# A nanobody against a Deltaproteobacteria ATPase

A single tryptophan, set in a loop, is the only aromatic residue at this site on an ATPase from a Deltaproteobacteria bacterium. Elsewhere the site offers a highly charged helix and a partly hydrophobic strand.

Target, possibly one domain of the protein: MRQDRNIKEKGHDPYDEGRKYSEGTYCPDCGAVYQQGRWVWPEKAVKDGEPLFCPACRRIRDDFPAGEVLFTGTYLENHGKEVLNLIQNIIDGAKERTPLKKVIELKQNRGEILVRLTDDHLARQIGDAVYRAYSGDLELKYSDEEKFVRLYWHRDE

Starting nanobody: QVQLVESGGSLVQPGGSLRLSCAASGRGVFNYDMGWFRQAPGKEREFVAAINWSGSKTNYADSAKGRFTLSRDNTKNTVYLQMNSLKPDDTAVYYCAAIRGGNYRADVAYVAYWGQGTQVTVSS

Predicted starting complex, target first:
Amino acid sequence: MRQDRNIKEKGHDPYDEGRKYSEGTYCPDCGAVYQQGRWVWPEKAVKDGEPLFCPACRRIRDDFPAGEVLFTGTYLENHGKEVLNLIQNIIDGAKERTPLKKVIELKQNRGEILVRLTDDHLARQIGDAVYRAYSGDLELKYSDEEKFVRLYWHRDE
Amino acid sequence: QVQLVESGGSLVQPGGSLRLSCAASGRGVFNYDMGWFRQAPGKEREFVAAINWSGSKTNYADSAKGRFTLSRDNTKNTVYLQMNSLKPDDTAVYYCAAIRGGNYRADVAYVAYWGQGTQVTVSS
Repeated sequence: MRQDRNIKEKGHDPYDEGRKYSEGTYCPDCGAVYQQGRWVWPEKAVKDGEPLFCPACRRIRDDFPAGEVLFTGTYLENHGKEVLNLIQNIIDGAKERTPLKKVIELKQNRGEILVRLTDDHLARQIGDAVYRAYSGDLELKYSDEEKFVRLYWHRDE
Repeated sequence: QVQLVESGGSLVQPGGSLRLSCAASGRGVFNYDMGWFRQAPGKEREFVAAINWSGSKTNYADSAKGRFTLSRDNTKNTVYLQMNSLKPDDTAVYYCAAIRGGNYRADVAYVAYWGQGTQVTVSS
């Protein structure tokens, strides 16, 4: 069963300052470049523009996620590898498409996987994909005070 | 800051095998592609192999194809280079690299962090 709780209007995103970056601004941590209104992966390394950390790398430096997904249950004791592989494939595709979708932490223990992310949509995508592939119970909680989503997935057996 | 610690370098005979490991730690470690470069005495540092974050895509230098296999384990933040059929020309210091850009790029210009290096020597 899937339940969405506390889904409301977006809260304030402290890393979306509403400002525009100059063309060619580059992130010293990840190498992303701001071009035509977006942070992108450049074809060549850029060192000529203004250095400024991108929003995702700022979140990483502050240890301040925009989304978290916690997977629990005995199902993971025997199927944790396949669930983890699905999670990693989704993250890999997202990271390739945009520099702003990054991982803050990925942790696996017996019966548990925790993923902390710089992007709330990626967290929702991961939770939805695992639910679609492996069923279980999925709950989503959104914080009104911050742009932050937390998903809980649980399955025994 | 990301820290990279290599291990596994050794003296081996031609035709032998070695497995190099690179343990990564620090802020942002989950977001780099990883790779290996090497530097023989009197030569420039050259690309050997790179692997994207998930481990689903790899890129090998021509000199490594068919002999070397790169893999990674994100739950341990460790990258492994299995080197088989080693030749004297493979003698070098091997450096682990954390690579910017979201693609497993093979250019030193994209390397954000280097390890300290581990010596591999292939001689009879």

All structures and changes in binding came from computation, not experiment. Numbering runs sequentially along each chain, and every mutation was in the binder.

At the start, the binder's CDR1 lay against the target's strand around L106, and CDR2 met its helix around D92. CDR3 reached the target loops carrying C30 and the tryptophan, W41.

## Trial 1: R100N+Y110F

R100N+Y110F made predicted binding much stronger and became the running best. In CDR3, position 100 still touched the target's C30, but its hydrogen bond moved from the backbone of P28 to that of C30. F110 stayed against the target's K44 and A45 while giving up tyrosine's three backbone hydrogen bonds. Those bonds were apparently dispensable, though this trial could not credit either mutation alone.

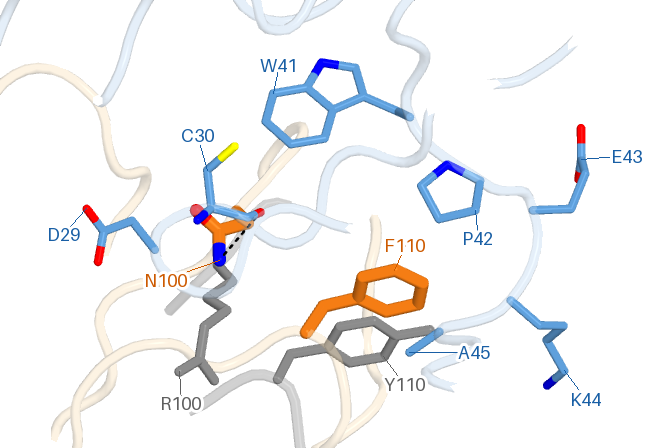
Y110F and R100N near target C30, K44 and A45, with old side chains gray, new ones orange and target residues blue. Here and below, any dashes link polar atoms that lie close in one sampled model; the text counts only contacts that most of the models share.

## Trial 2: D33L+S54N+F110H

With D33L+S54N+F110H, predicted binding was much weaker. Leucine in CDR1 removed a salt bridge to the target's K95, asparagine in CDR2 lost serine's side-chain hydrogen bond to target D92, and histidine no longer reached target K44. Any of these losses could have mattered.

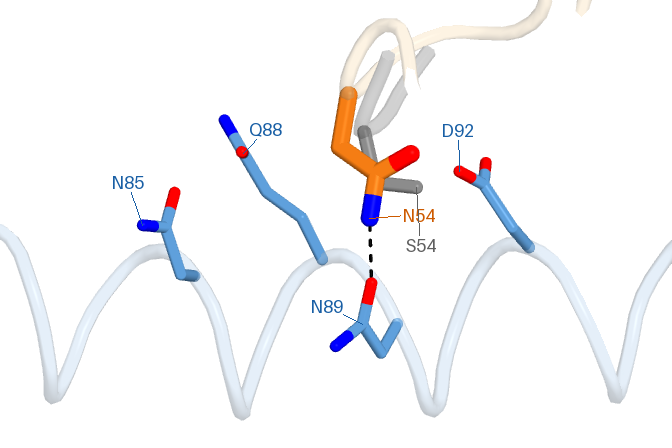
S54N beside target Q88, N89 and D92.

## Trial 3: V29F+F110A

V29F+F110A also weakened predicted binding greatly. Neither residue at CDR1 position 29 held a steady contact, while alanine lost the ring's contacts with target K44 and A45. The missing ring was a plausible cause, though the bulkier F29 may have disturbed CDR1.

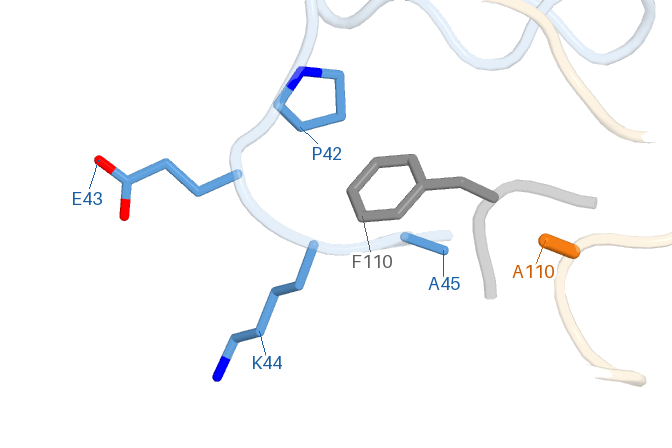
F110A beside target K44 and A45.

## Trial 4: F30Y+N31S+F110G

Predicted binding fell sharply with F30Y+N31S+F110G. The binder's F30 had rested on target V103 and L106, and its N31 on K102 and V103. The variant could not be placed reliably, so its contacts offered no explanation.

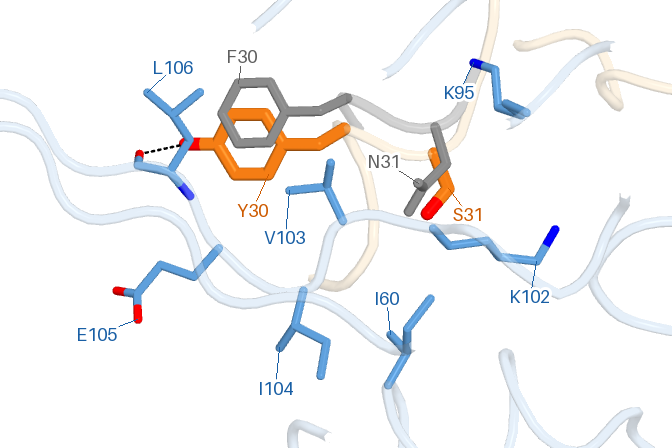
F30Y and N31S near target K102, V103 and L106.

## Trial 5: V29I+S54F+F110D

V29I+S54F+F110D gave much weaker predicted binding. The binder's I29 made no steady contact. F54 gained hydrophobic neighbors in target I91 and L106 but lost serine's side-chain hydrogen bonds to N89 and D92. D110 only grazed target A45, suggesting that a short acid was a poor substitute for the ring.

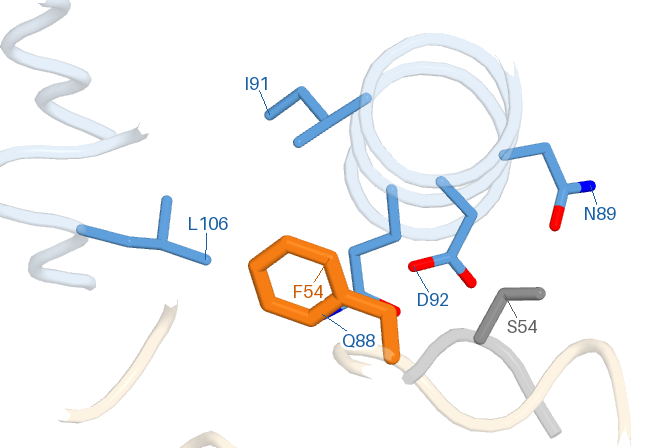
S54F among target Q88, I91, D92 and L106.

## Trial 6: G28N+V29I+A112G

G28N+V29I+A112G strengthened predicted binding and was carried forward. In CDR1, N28 brushed target I60 and I104 as well as V103, while I29 remained out of steady contact. G112 in CDR3 lost a faint touch on target D29. The binder's R27 gained a hydrogen bond to the target's I104 backbone, but its W53 lost packing, so the contacts did not clearly explain the gain.

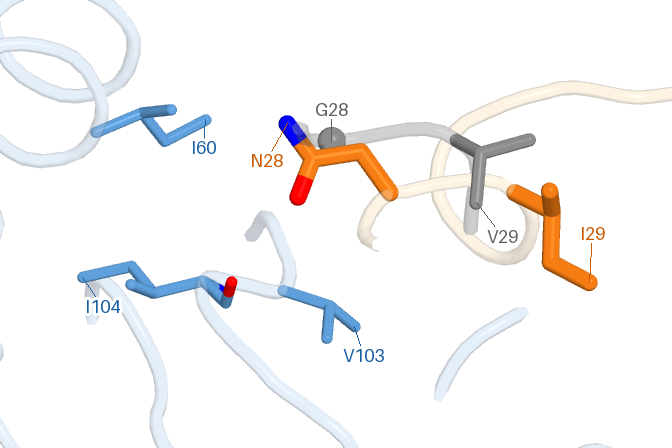
G28N and V29I near target I60, V103 and I104.

## Trial 7: N103V

N103V alone gave stronger predicted binding and joined the running best. Neither side chain at this CDR3 position touched the target steadily. The binder's R27, however, exchanged its bond to target I104 for a salt bridge with E105. The benefit was presumably indirect, perhaps through loop shape.

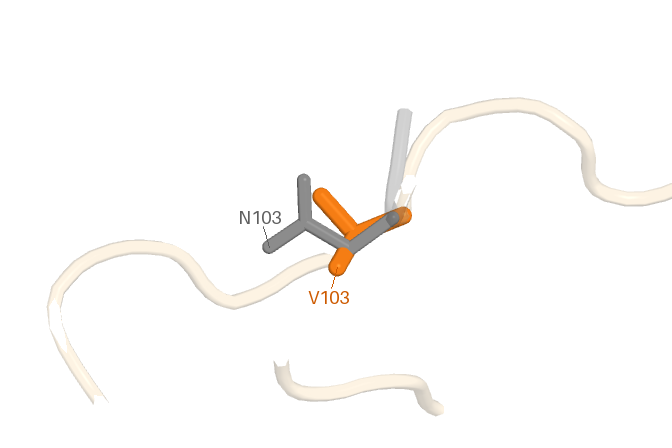
N103V, with no target residue close enough to draw.

## Trial 8: F30E+W53K

After F30E+W53K, predicted binding was far weaker. The binder's F30 had lain on target L106, and the backbone of W53, in CDR2, had bonded to target D92. No trustworthy pose emerged, but replacing two aromatics with charges near a hydrophobic patch may have been costly.

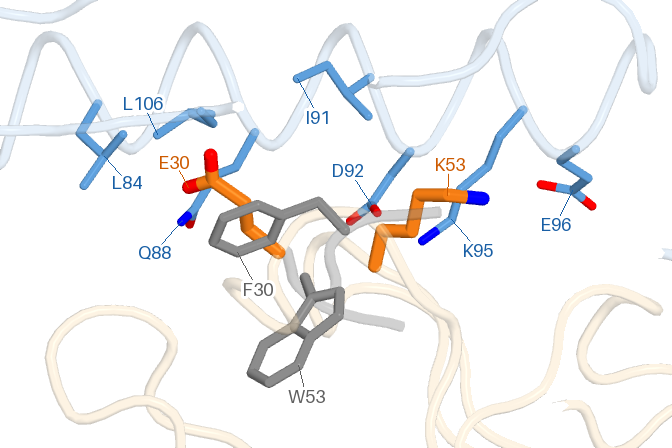
W53K and F30E, laid onto the earlier pose, near target I91, D92 and L106.

## Trial 9: N31D+D33Y+N100R

N31D+D33Y+N100R left predicted binding much weaker. It replaced the binder's partners for target V103, K95 and W41 all at once. With the resulting pose uncertain, no single loss could be blamed.

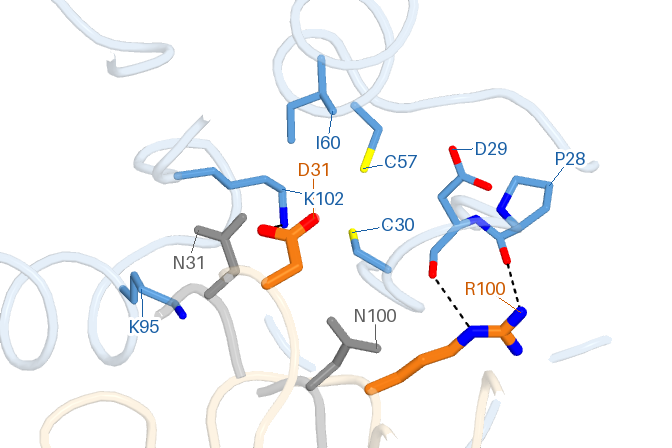
N31D and N100R near target D29, C30 and K102.

## Trial 10: R105K

R105K left predicted binding about the same and was not retained. Arginine in CDR3 had hydrogen-bonded to the backbone of target W41 and P42, whereas lysine reached only P42. Either long, basic donor seemed adequate for this loop.

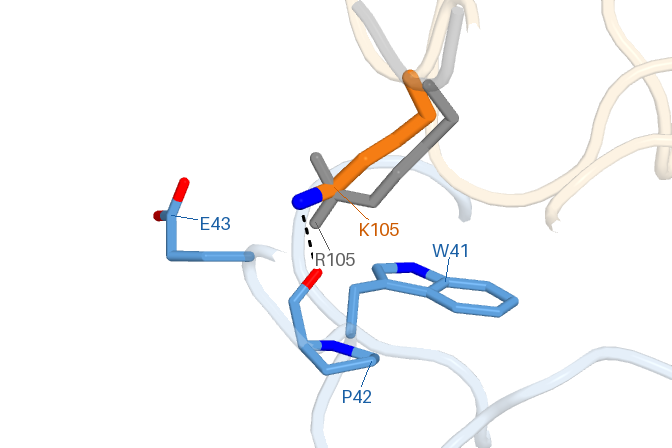
R105K beside target W41 and P42.

## Trial 11: F30L+N52Y

Much weaker predicted binding followed F30L+N52Y. L30 kept the backbone bond to target K95 and packed on V103 and L106. In CDR2, Y52 stayed against target D92 and added a hydrogen bond to E96. However, the salt bridges from binder K57 to target E96 and binder R27 to target E105 disappeared, which may have outweighed the new bond.

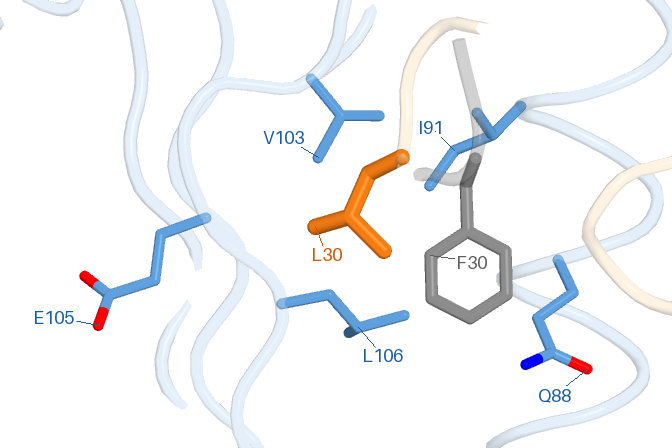
F30L near target V103 and L106.

## Trial 12: R27K+N31L+D33W

R27K+N31L+D33W weakened predicted binding severely. The binder's R27 had formed salt bridges with target D63 and E105, its N31 had bonded to the V103 backbone, and its D33 had paired with K95. Leucine and tryptophan could not reproduce the latter two interactions, although the pose was too doubtful to establish a cause.

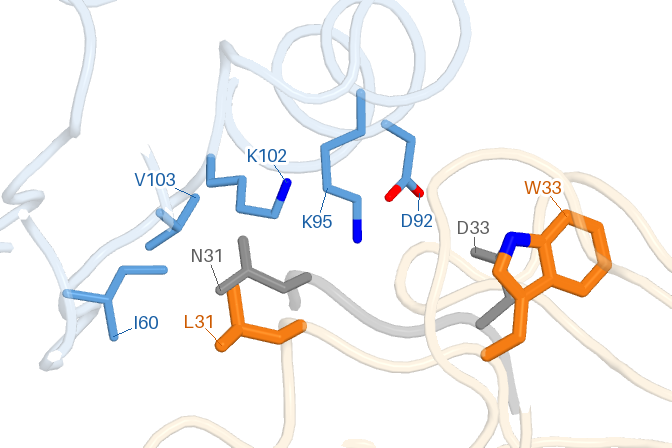
N31L and D33W near target D92, K95 and V103.

## Trial 13: F30W+G101F

Predicted binding was weaker with F30W+G101F. W30 spread across target L84, Q88, V103 and L106. In CDR3, F101 packed on target W41, K95 and E96, where glycine had only skimmed W41. Yet the backbone bonds from binder positions 30 and 32 to target K95 were lost, suggesting that the added bulk displaced CDR1.

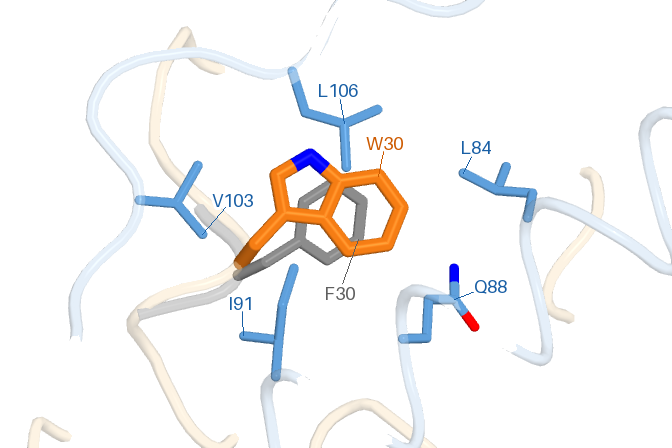
F30W among target L84, Q88, V103 and L106.

## Trial 14: N28I

N28I made no real difference to predicted binding and was set aside. Both side chains lightly touched target I60, V103 and I104, so this position seemed tolerant of either chemistry. The salt bridge from binder R27 to target E105 vanished without evident cost.

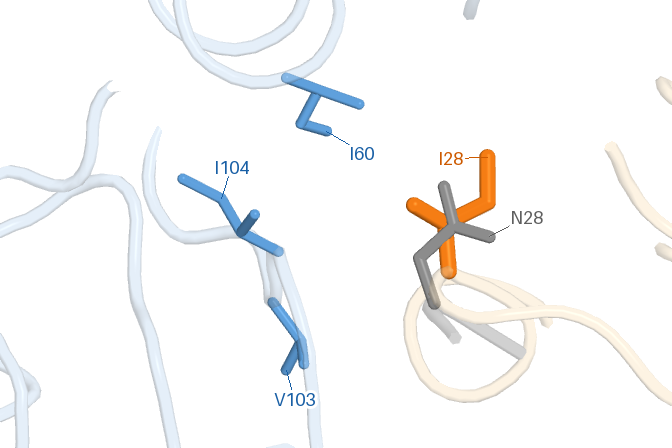
N28I near target I60, V103 and I104.

## Trial 15: F110Y

F110Y by itself made predicted binding much weaker. Phenylalanine had packed on target P42 and K44. Tyrosine shifted to P42 and A45 and hydrogen-bonded to their backbones, while the binder's N52 lost contact with target D92. The hydroxyl may have imposed a poorer fit or cost more to desolvate than its bonds repaid, implying that Y110F had contributed in the first trial.

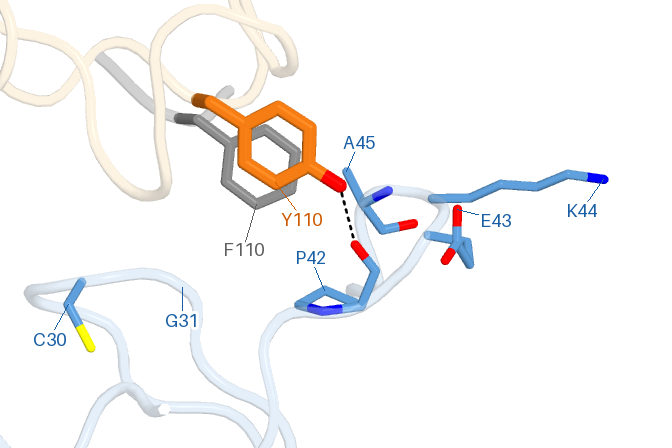
F110Y beside target P42, K44 and A45.

## Trial 16: N31S+S54L

With N31S+S54L, predicted binding dropped steeply. S31 kept the hydrogen bond to the target's V103 backbone but lost packing on K102 and V103. L54 touched target Q88, N89 and D92 but lost both hydrogen bonds to D92. A small hydroxyl probably suited this polar helix better, though the two mutations were not separated.

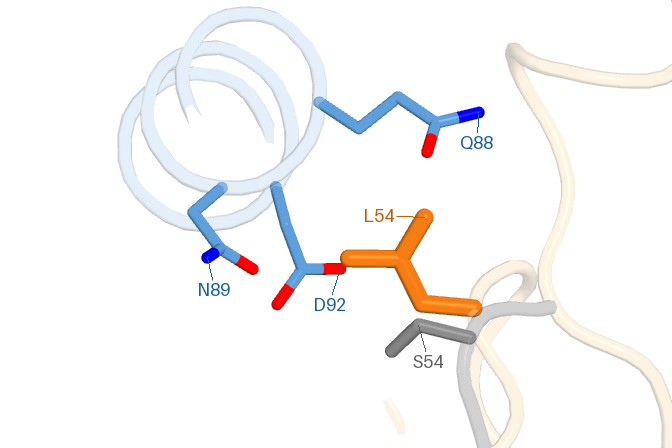
S54L near target Q88, N89 and D92, with the old binder laid onto the new pose.

## The final design

The best design came from trial 7 and carried G28N+V29I+R100N+N103V+Y110F+A112G. Its predicted binding was much stronger than the starting nanobody's, and its interface was modelled with confidence.

Final nanobody: QVQLVESGGSLVQPGGSLRLSCAASGRNIFNYDMGWFRQAPGKEREFVAAINWSGSKTNYADSAKGRFTLSRDNTKNTVYLQMNSLKPDDTAVYYCAAINGGVYRADVAFVGYWGQGTQVTVSS

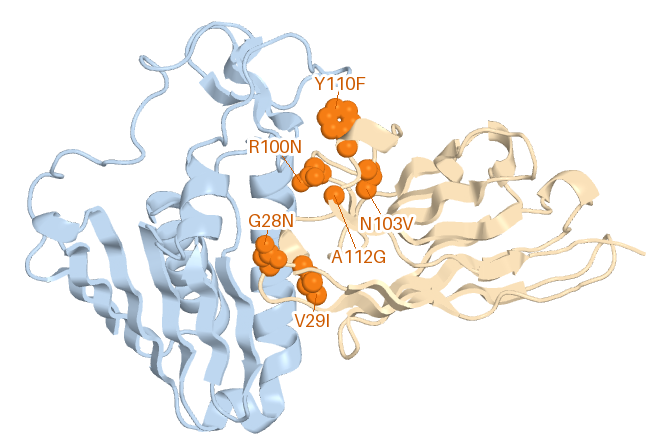
The final complex, with the target pale blue, the binder pale orange and side chains that differ from the start as orange spheres.

## What this target wants

The predictions favored a nonpolar ring at binder position 110, against target P42 and K44, and valine over asparagine at binder position 103, away from direct contact. Position 105 accepted arginine or lysine, and position 28 asparagine or isoleucine.

Other preferences were less certain because they came from combined mutations. In the binder's CDR1, the predictions favored phenylalanine at 30 against target L106, asparagine at 31 against K102 and V103, and aspartate at 33 opposite K95, with arginine at 27 near D63. They also favored a small hydrogen-bond donor at binder position 54 for target D92, and asparagine at 100 beside target C30 and W41.

The changes to avoid, on these predictions, were adding a hydroxyl or removing the ring at binder position 110, putting bulk at 33 or 54, and placing charges at 30 and 53 together. Extra contacts did not ensure stronger predicted binding when existing ones were displaced.